Student: The target is the Gammaproteobacteria UPF0102 protein ENI80_12210, or one domain of it: MKRKTLKPPHLIQGQLAEKQGYRFLRRQGLRLLERNYNSRYGEIDLIMEDGKTVVFVEVRYRNSTHYGGAIESIDQHKQRRLHHTAEHFLQTQKKYSARPCRFDVIAIGPDKQGNPRVQWIPNAF

The starting minibinder is: MTPLQQMQRINRILNPRGYRPVPRTVGGEVVFDLERLDPSASNPLQAKRIETKRFSAAEVEAFAAQ

Predicted starting complex, target first:
Amino acid sequence: MKRKTLKPPHLIQGQLAEKQGYRFLRRQGLRLLERNYNSRYGEIDLIMEDGKTVVFVEVRYRNSTHYGGAIESIDQHKQRRLHHTAEHFLQTQKKYSARPCRFDVIAIGPDKQGNPRVQWIPNAF
Amino acid sequence: MTPLQQMQRINRILNPRGYRPVPRTVGGEVVFDLERLDPSASNPLQAKRIETKRFSAAEVEAFAAQ
């Protein structure tokens, strides 16, 4: 291995947060369908199954801030990309195409005391 | 309309009214935990849930039509 892609620190934190989010949701009983699903429109971090529902998951790392690391909103442009990517998945995966769907947000990072904290917002948008 | 588009439609109607309908599977049936959100939050991802009530899919549609 002669060359590796260097990643900025925030991208490394995001990849770690994705693993933590996956483990958290698995403990809640959700099953993994896909990781890092890509389309021409964008990428979805995790696609999970919660009973009959297909769950598209956006995992965010909450950086330490002076205000307790509040979750930033997801702008409409990113929401459109996520929706188009989810539609692509459902169109190519016949067994899931008629299933109920939702988008969840998982925010991971230290709380005010510095302890790891996971926030789970089902059907966030 | 696909199920994804149906969820988007319901969200677009109910979210501005301060509600978040969360689909669940209970006994093989899809139901919704309709969460009422604290209107004082600056964005919906930060909003505190102040109450939750379980609705059938038909009840969510009726509520959205109000």

How does it sit?

Tutor: The binder's first helix rests against the target's His83 to Leu90 stretch and Asn123. Its first strand runs past target Arg102 and Pro122, and a loop meets target Ala70 to Ile74. All structures and outcomes here are computed, so real binding may differ. The starting binder is our initial working design, against which a variant is judged.

Student: Take Val22 to His with Gln46 to Leu. Val22 touches target Pro122, while Gln46 touches target Ala70 and hydrogen-bonds to Ile71's backbone. Is the prediction better, worse or a tie?

Tutor: Far worse, with no reliable placement on the target. Leucine cannot make a side-chain hydrogen bond, and histidine may crowd valine's spot.

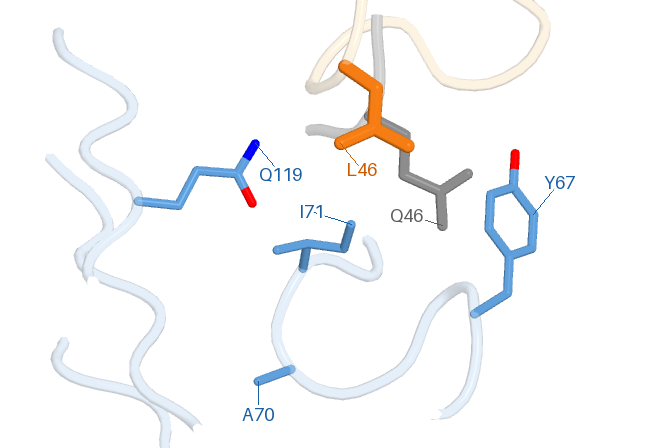
Gln46 to Leu near target Ala70 and Ile71, with the old side chain gray, the new orange and target residues blue. Throughout, dashed lines are the polar contacts of just the one model drawn; some don't hold up in repeat predictions, and the text doesn't count them.

Student: What are Pro23 to Trp and Asn43 to Leu likely to do to binding? Pro23 lies against target Arg102 and Asn123, its backbone bonding to Arg102. Asn43 bonds to target Ile71's backbone and touches Ser73.

Tutor: They are predicted to diminish it greatly. The model finds no convincing arrangement. Tryptophan may be too bulky, and leucine lacks asparagine's hydrogen-bonding amide.

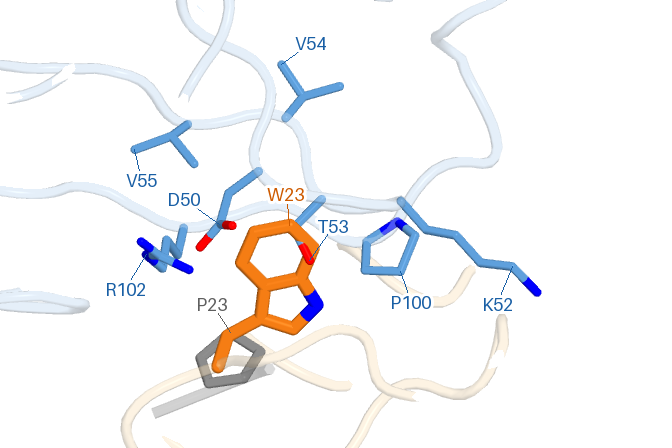
Pro23 to Trp, overlaid on the earlier pose, near target Pro100 and Arg102.

Student: Suppose Gln5, which grazes target Glu87, becomes Leu, and Pro23, beside target Arg102, becomes Ala. Is this a poorer binder?

Tutor: Yes, a much poorer one is predicted, with its position uncertain. Alanine is small, so perhaps proline's ring and stiff backbone matter, though the Gln5 swap may contribute.

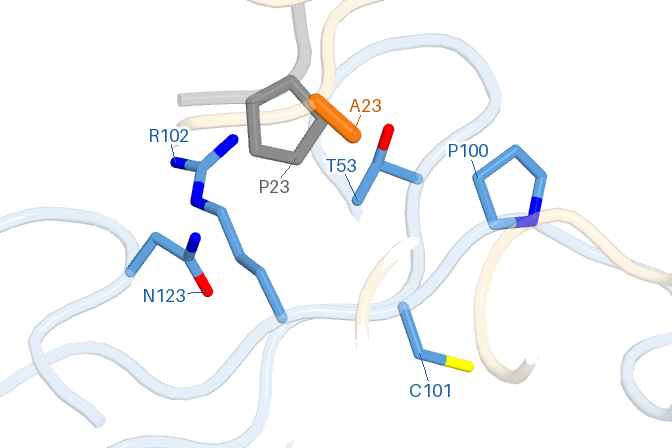
Pro23 to Ala, overlaid on the earlier pose, near target Arg102 and Asn123.

Student: Pro3 rests on target Ala98 and Arg99. Asn11 hydrogen-bonds to target Asn123 and Phe125's backbone. Do Pro3 to Leu and Asn11 to Asp tighten or loosen the modelled complex?

Tutor: They loosen it greatly, leaving no trustworthy pose. Aspartate keeps asparagine's shape but cannot donate a side-chain hydrogen bond, which could explain it, as could the change at Pro3.

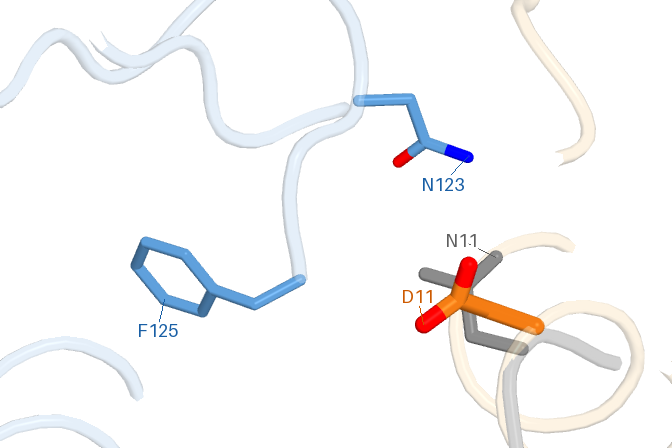
Asn11 to Asp, overlaid on the earlier pose, near target Asn123 and Phe125.

Student: How would you tag Arg20 to Tyr with Gly28 to Val? Arg20 touches target Asn123, and Gly28's backbone bonds to target Lys52.

Tutor: Far worse, by prediction. Tyr20 only brushes Asn123, Val28 makes no lasting contact, and Pro23 slips off Asn123. Binder Arg24 gains a salt bridge to target Asp50, among other new contacts, but that isn't enough. The loop may need glycine's flexibility.

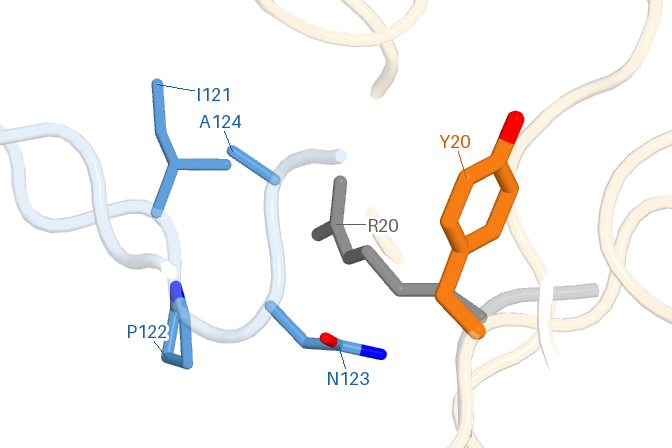
Arg20 to Tyr near target Pro122 and Asn123.

Student: Gln8 touches and hydrogen-bonds to target His83, and Asn11 bonds to target Asn123 and Phe125. What's the likely effect of Gln8 to Tyr with Asn11 to Ala?

Tutor: Much weaker binding is predicted, and no dependable pose emerges. Alanine, like aspartate, lacks asparagine's donor group, though tyrosine may also fit badly.

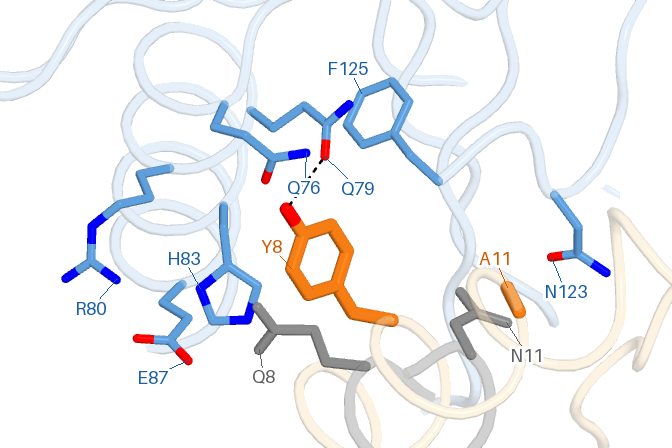
Gln8 to Tyr and Asn11 to Ala near target His83, Asn123 and Phe125.

Student: Leu4 nestles among target Ala86, Glu87, Leu90, Cys101 and Phe103, and Leu45 among target Ile71, Ile74, Ile121 and Ala124. Would Leu4 to Met with Leu45 to Val make a poorer binder?

Tutor: Yes, far poorer in the prediction. Met4 misses Leu90, and Val45 hardly reaches its partners. Binder Asn43 loses its bond and Gln46 leaves target Ala70, despite gains along the first strand. Being hydrophobic seems insufficient without the right length and shape.

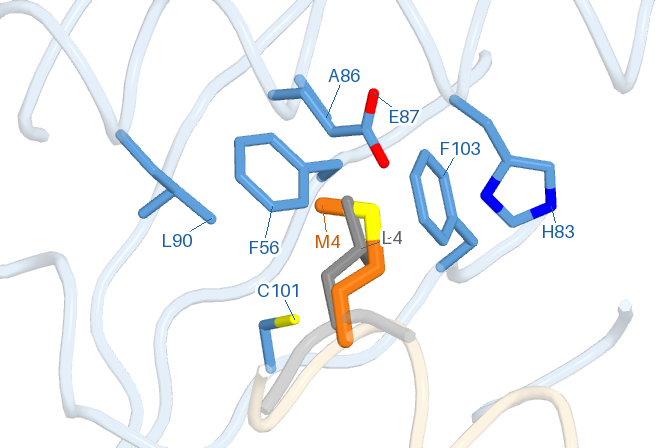
Leu4 to Met near target Ala86, Leu90 and Phe103.

Student: Arg24 sits near the like charge of target Arg102, and Phe55 has no stable target contact. In the model, do Arg24 to Trp and Phe55 to Leu tighten or loosen the complex?

Tutor: They tighten the modelled complex, and this becomes the working design. Trp24 lies against target Arg102, Trp120 and Pro122, while Leu55 stays off the interface. The added packing plausibly helps, but the swaps aren't separated.

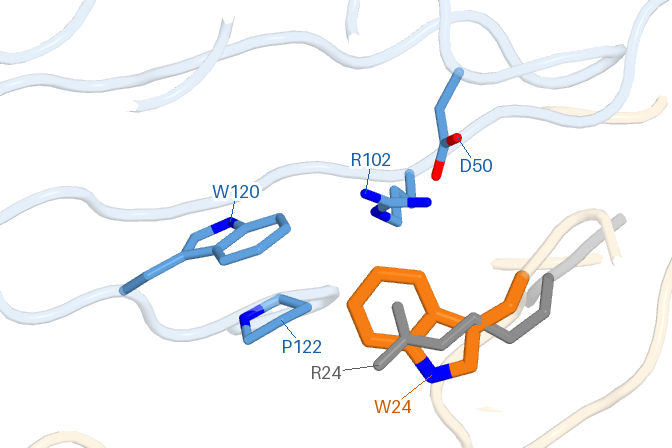
Arg24 to Trp near target Arg102, Trp120 and Pro122.

Student: Better, worse or tie for Leu4 to Lys with Asn43 to Gln? Leu4 fills the patch around target Leu90 and Phe103, and Asn43 bonds to target Ile71.

Tutor: The prediction is far worse, without a credible pose. Lysine brings charge into a largely oily patch, and glutamine's extra length may misplace the amide.

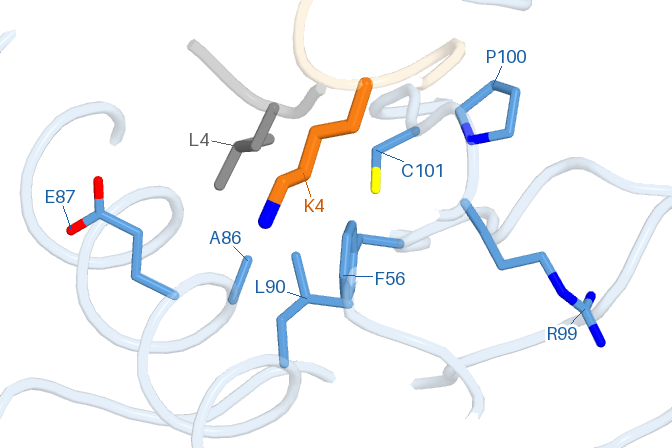
Leu4 to Lys, overlaid on the earlier pose, near target Ala86, Glu87 and Leu90.

Student: Met7 touches target Asn123, and Gln8 now just rests on target His83. What are Met7 to Gln and Gln8 to Arg likely to do?

Tutor: Next to nothing is expected, so the working design stays. Gln7 skims target Cys101 and Asn123, Arg8 still rests on His83, and binder Val22 picks up Asn123. These positions may be tolerant, or the effects may cancel.

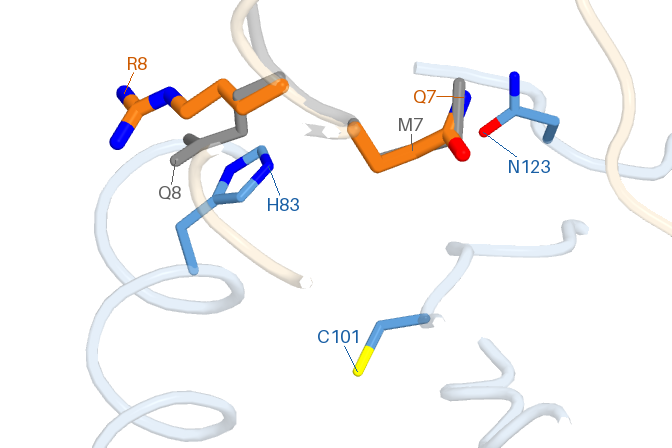
Met7 to Gln and Gln8 to Arg near target His83, Cys101 and Asn123.

Student: Suppose Met7, beside target Asn123, becomes Gln, and Arg49, with no persistent target contact, becomes Val. Is that a poorer binder?

Tutor: No, a better one is predicted, and both swaps join the working design. Gln7 and Val22 behave as in the previous variant, and Val49 holds no contact. The contacts don't explain the gain.

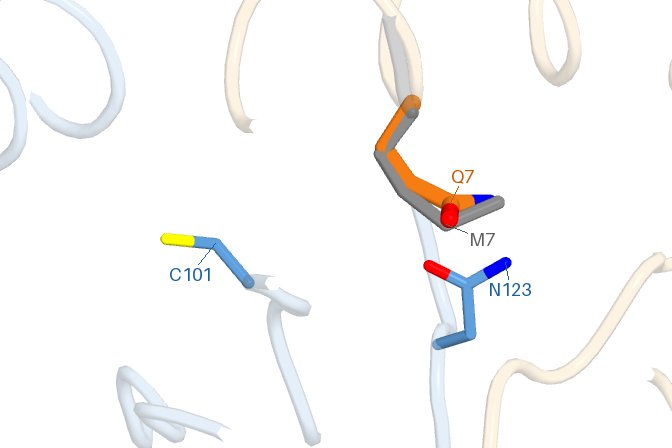
Met7 to Gln near target Cys101 and Asn123.

Student: Pro23 still bonds to target Arg102, and Leu45 now touches target Ile71, Ser73, Ile74 and Ile121. Do Pro23 to Ala and Leu45 to Lys tighten or loosen the computed complex?

Tutor: They loosen it severely, and no clear pose remains. Lysine probably suits those isoleucines poorly, but Ala23 also appeared in an earlier loss.

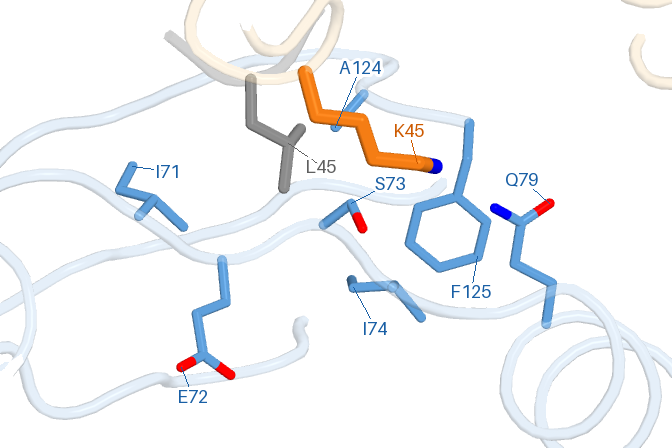
Leu45 to Lys, overlaid on the earlier pose, near target Ile71, Ser73 and Ile74.

Student: Val22 touches target Pro122 and Asn123, and Asn43 holds target Ile71 and Ser73. Which tag fits Val22 to Gln with Asn43 to Pro?

Tutor: Far worse, in the prediction. Gln22 keeps its contacts and adds a bond to Pro122's backbone, but Pro43 scarcely touches the target. Binder Pro23 loses its bond to Arg102, Trp24 slips off that residue, and Arg20 leaves Asn123. One new bond apparently cannot offset those losses.

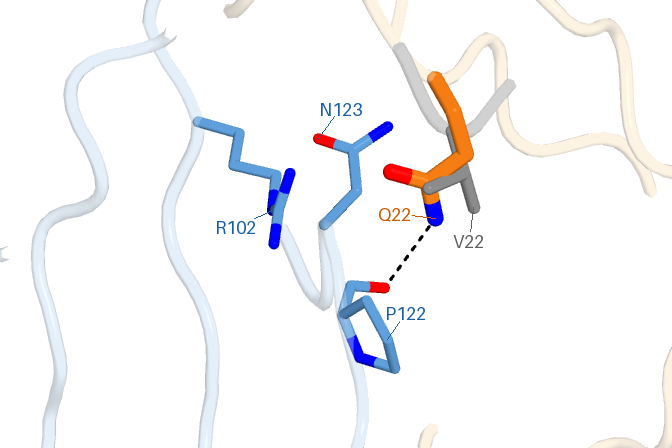
Val22 to Gln near target Arg102, Pro122 and Asn123.

Student: Trp24 now lies on target Arg102 and Pro122, and Glu35 has no regular target contact. What's expected from Trp24 to Lys with Glu35 to Gln?

Tutor: Stronger binding is predicted, and the working design takes both. Lys24 forms a salt bridge with target Asp50 despite nearby Arg102, and Gln35 brushes Pro122. Binder Arg20 bonds to Pro122's backbone and Val22 reaches Arg102, though Leu4 leaves Cys101. The bridge may help, which suggests positive charge at 24 isn't itself a problem.

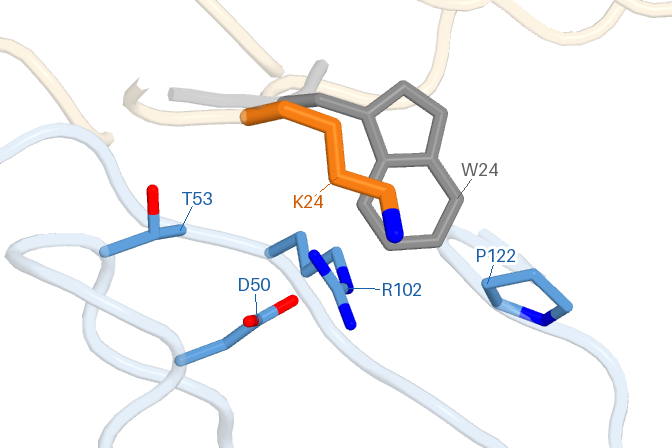
Trp24 to Lys near target Asp50, Arg102 and Pro122.

Student: Suppose we have Arg20 to Ile and Pro23 to Leu, where Arg20 bonds to target Pro122 and Pro23 to target Arg102. Is the binder poorer?

Tutor: Yes, it is expected to be far poorer, with no settled placement. Isoleucine lacks arginine's hydrogen-bonding groups, and leucine may fail to hold the strand as proline does.

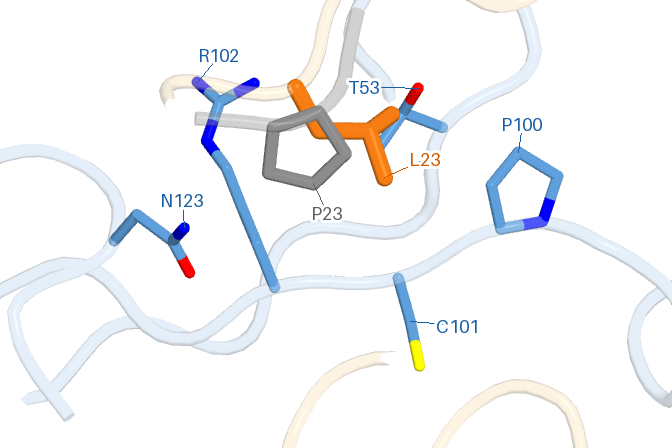
Pro23 to Leu, overlaid on the earlier pose, near target Arg102 and Asn123.

Student: Gln7 skims target Cys101 and Asn123, and Asn43 bonds to target Ile71's backbone. Do Gln7 to Met and Asn43 to Asp tighten or loosen the modelled complex?

Tutor: They loosen it greatly. Met7 makes the same light contacts, but Asp43 loses the bond, and binder Lys24 loses its salt bridge, although Gly28 regains its bond to target Lys52. A backbone carbonyl needs a donor, so aspartate is the likelier cause.

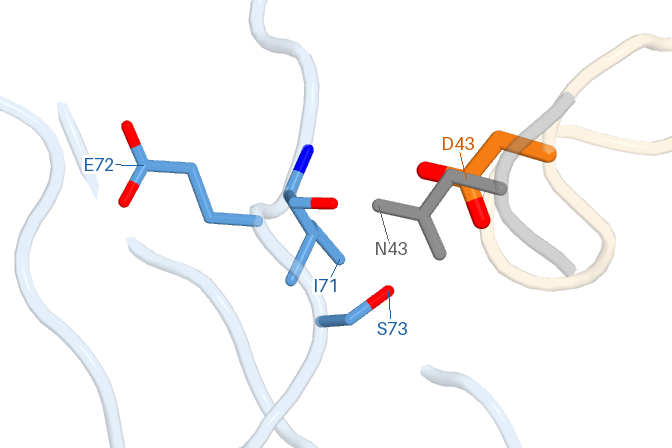
Asn43 to Asp near target Ile71, Glu72 and Ser73.

Student: Which design is best overall?

Tutor: The one carrying Gln7, Lys24, Gln35, Val49 and Leu55. It is predicted to bind far better than the start, with a confidently modelled interface: MTPLQQQQRINRILNPRGYRPVPKTVGGEVVFDLQRLDPSASNPLQAKVIETKRLSAAEVEAFAAQ

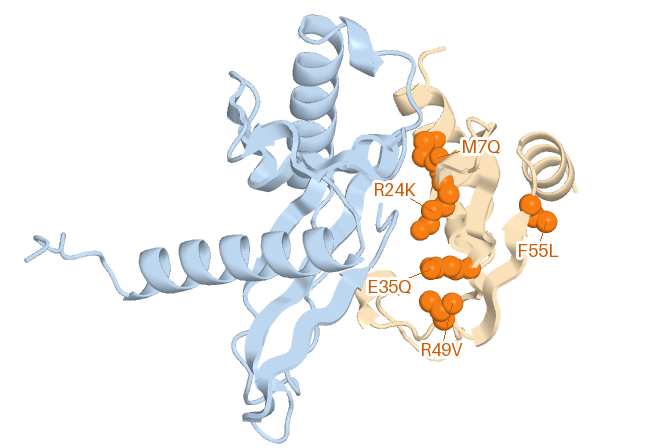
The final complex, target pale blue and binder pale orange, with side chains changed from the start as orange spheres.

Student: What does this target want from a binder?

Tutor: The swaps come in pairs, so each preference is an inference. The predictions favor leucine at binder positions 4 and 45, filling the hydrophobic patches at target Leu90 and Phe103 and at target Ile71. They favor asparagine at 11 and 43, with Gln46, for hydrogen bonds to target Asn123 and the backbones of Phe125 and Ile71.

Along the binder's strand, they favor Arg20, compact Val22 and rigid Pro23 against target Arg102, Pro122 and Asn123, with Lys24 reaching target Asp50. Positions 7, 8 and 24 accept more than one side chain. The predictions argue against charging or reshaping the two leucines, replacing Pro23, or trading either asparagine for anything tried here, even the similarly shaped aspartate.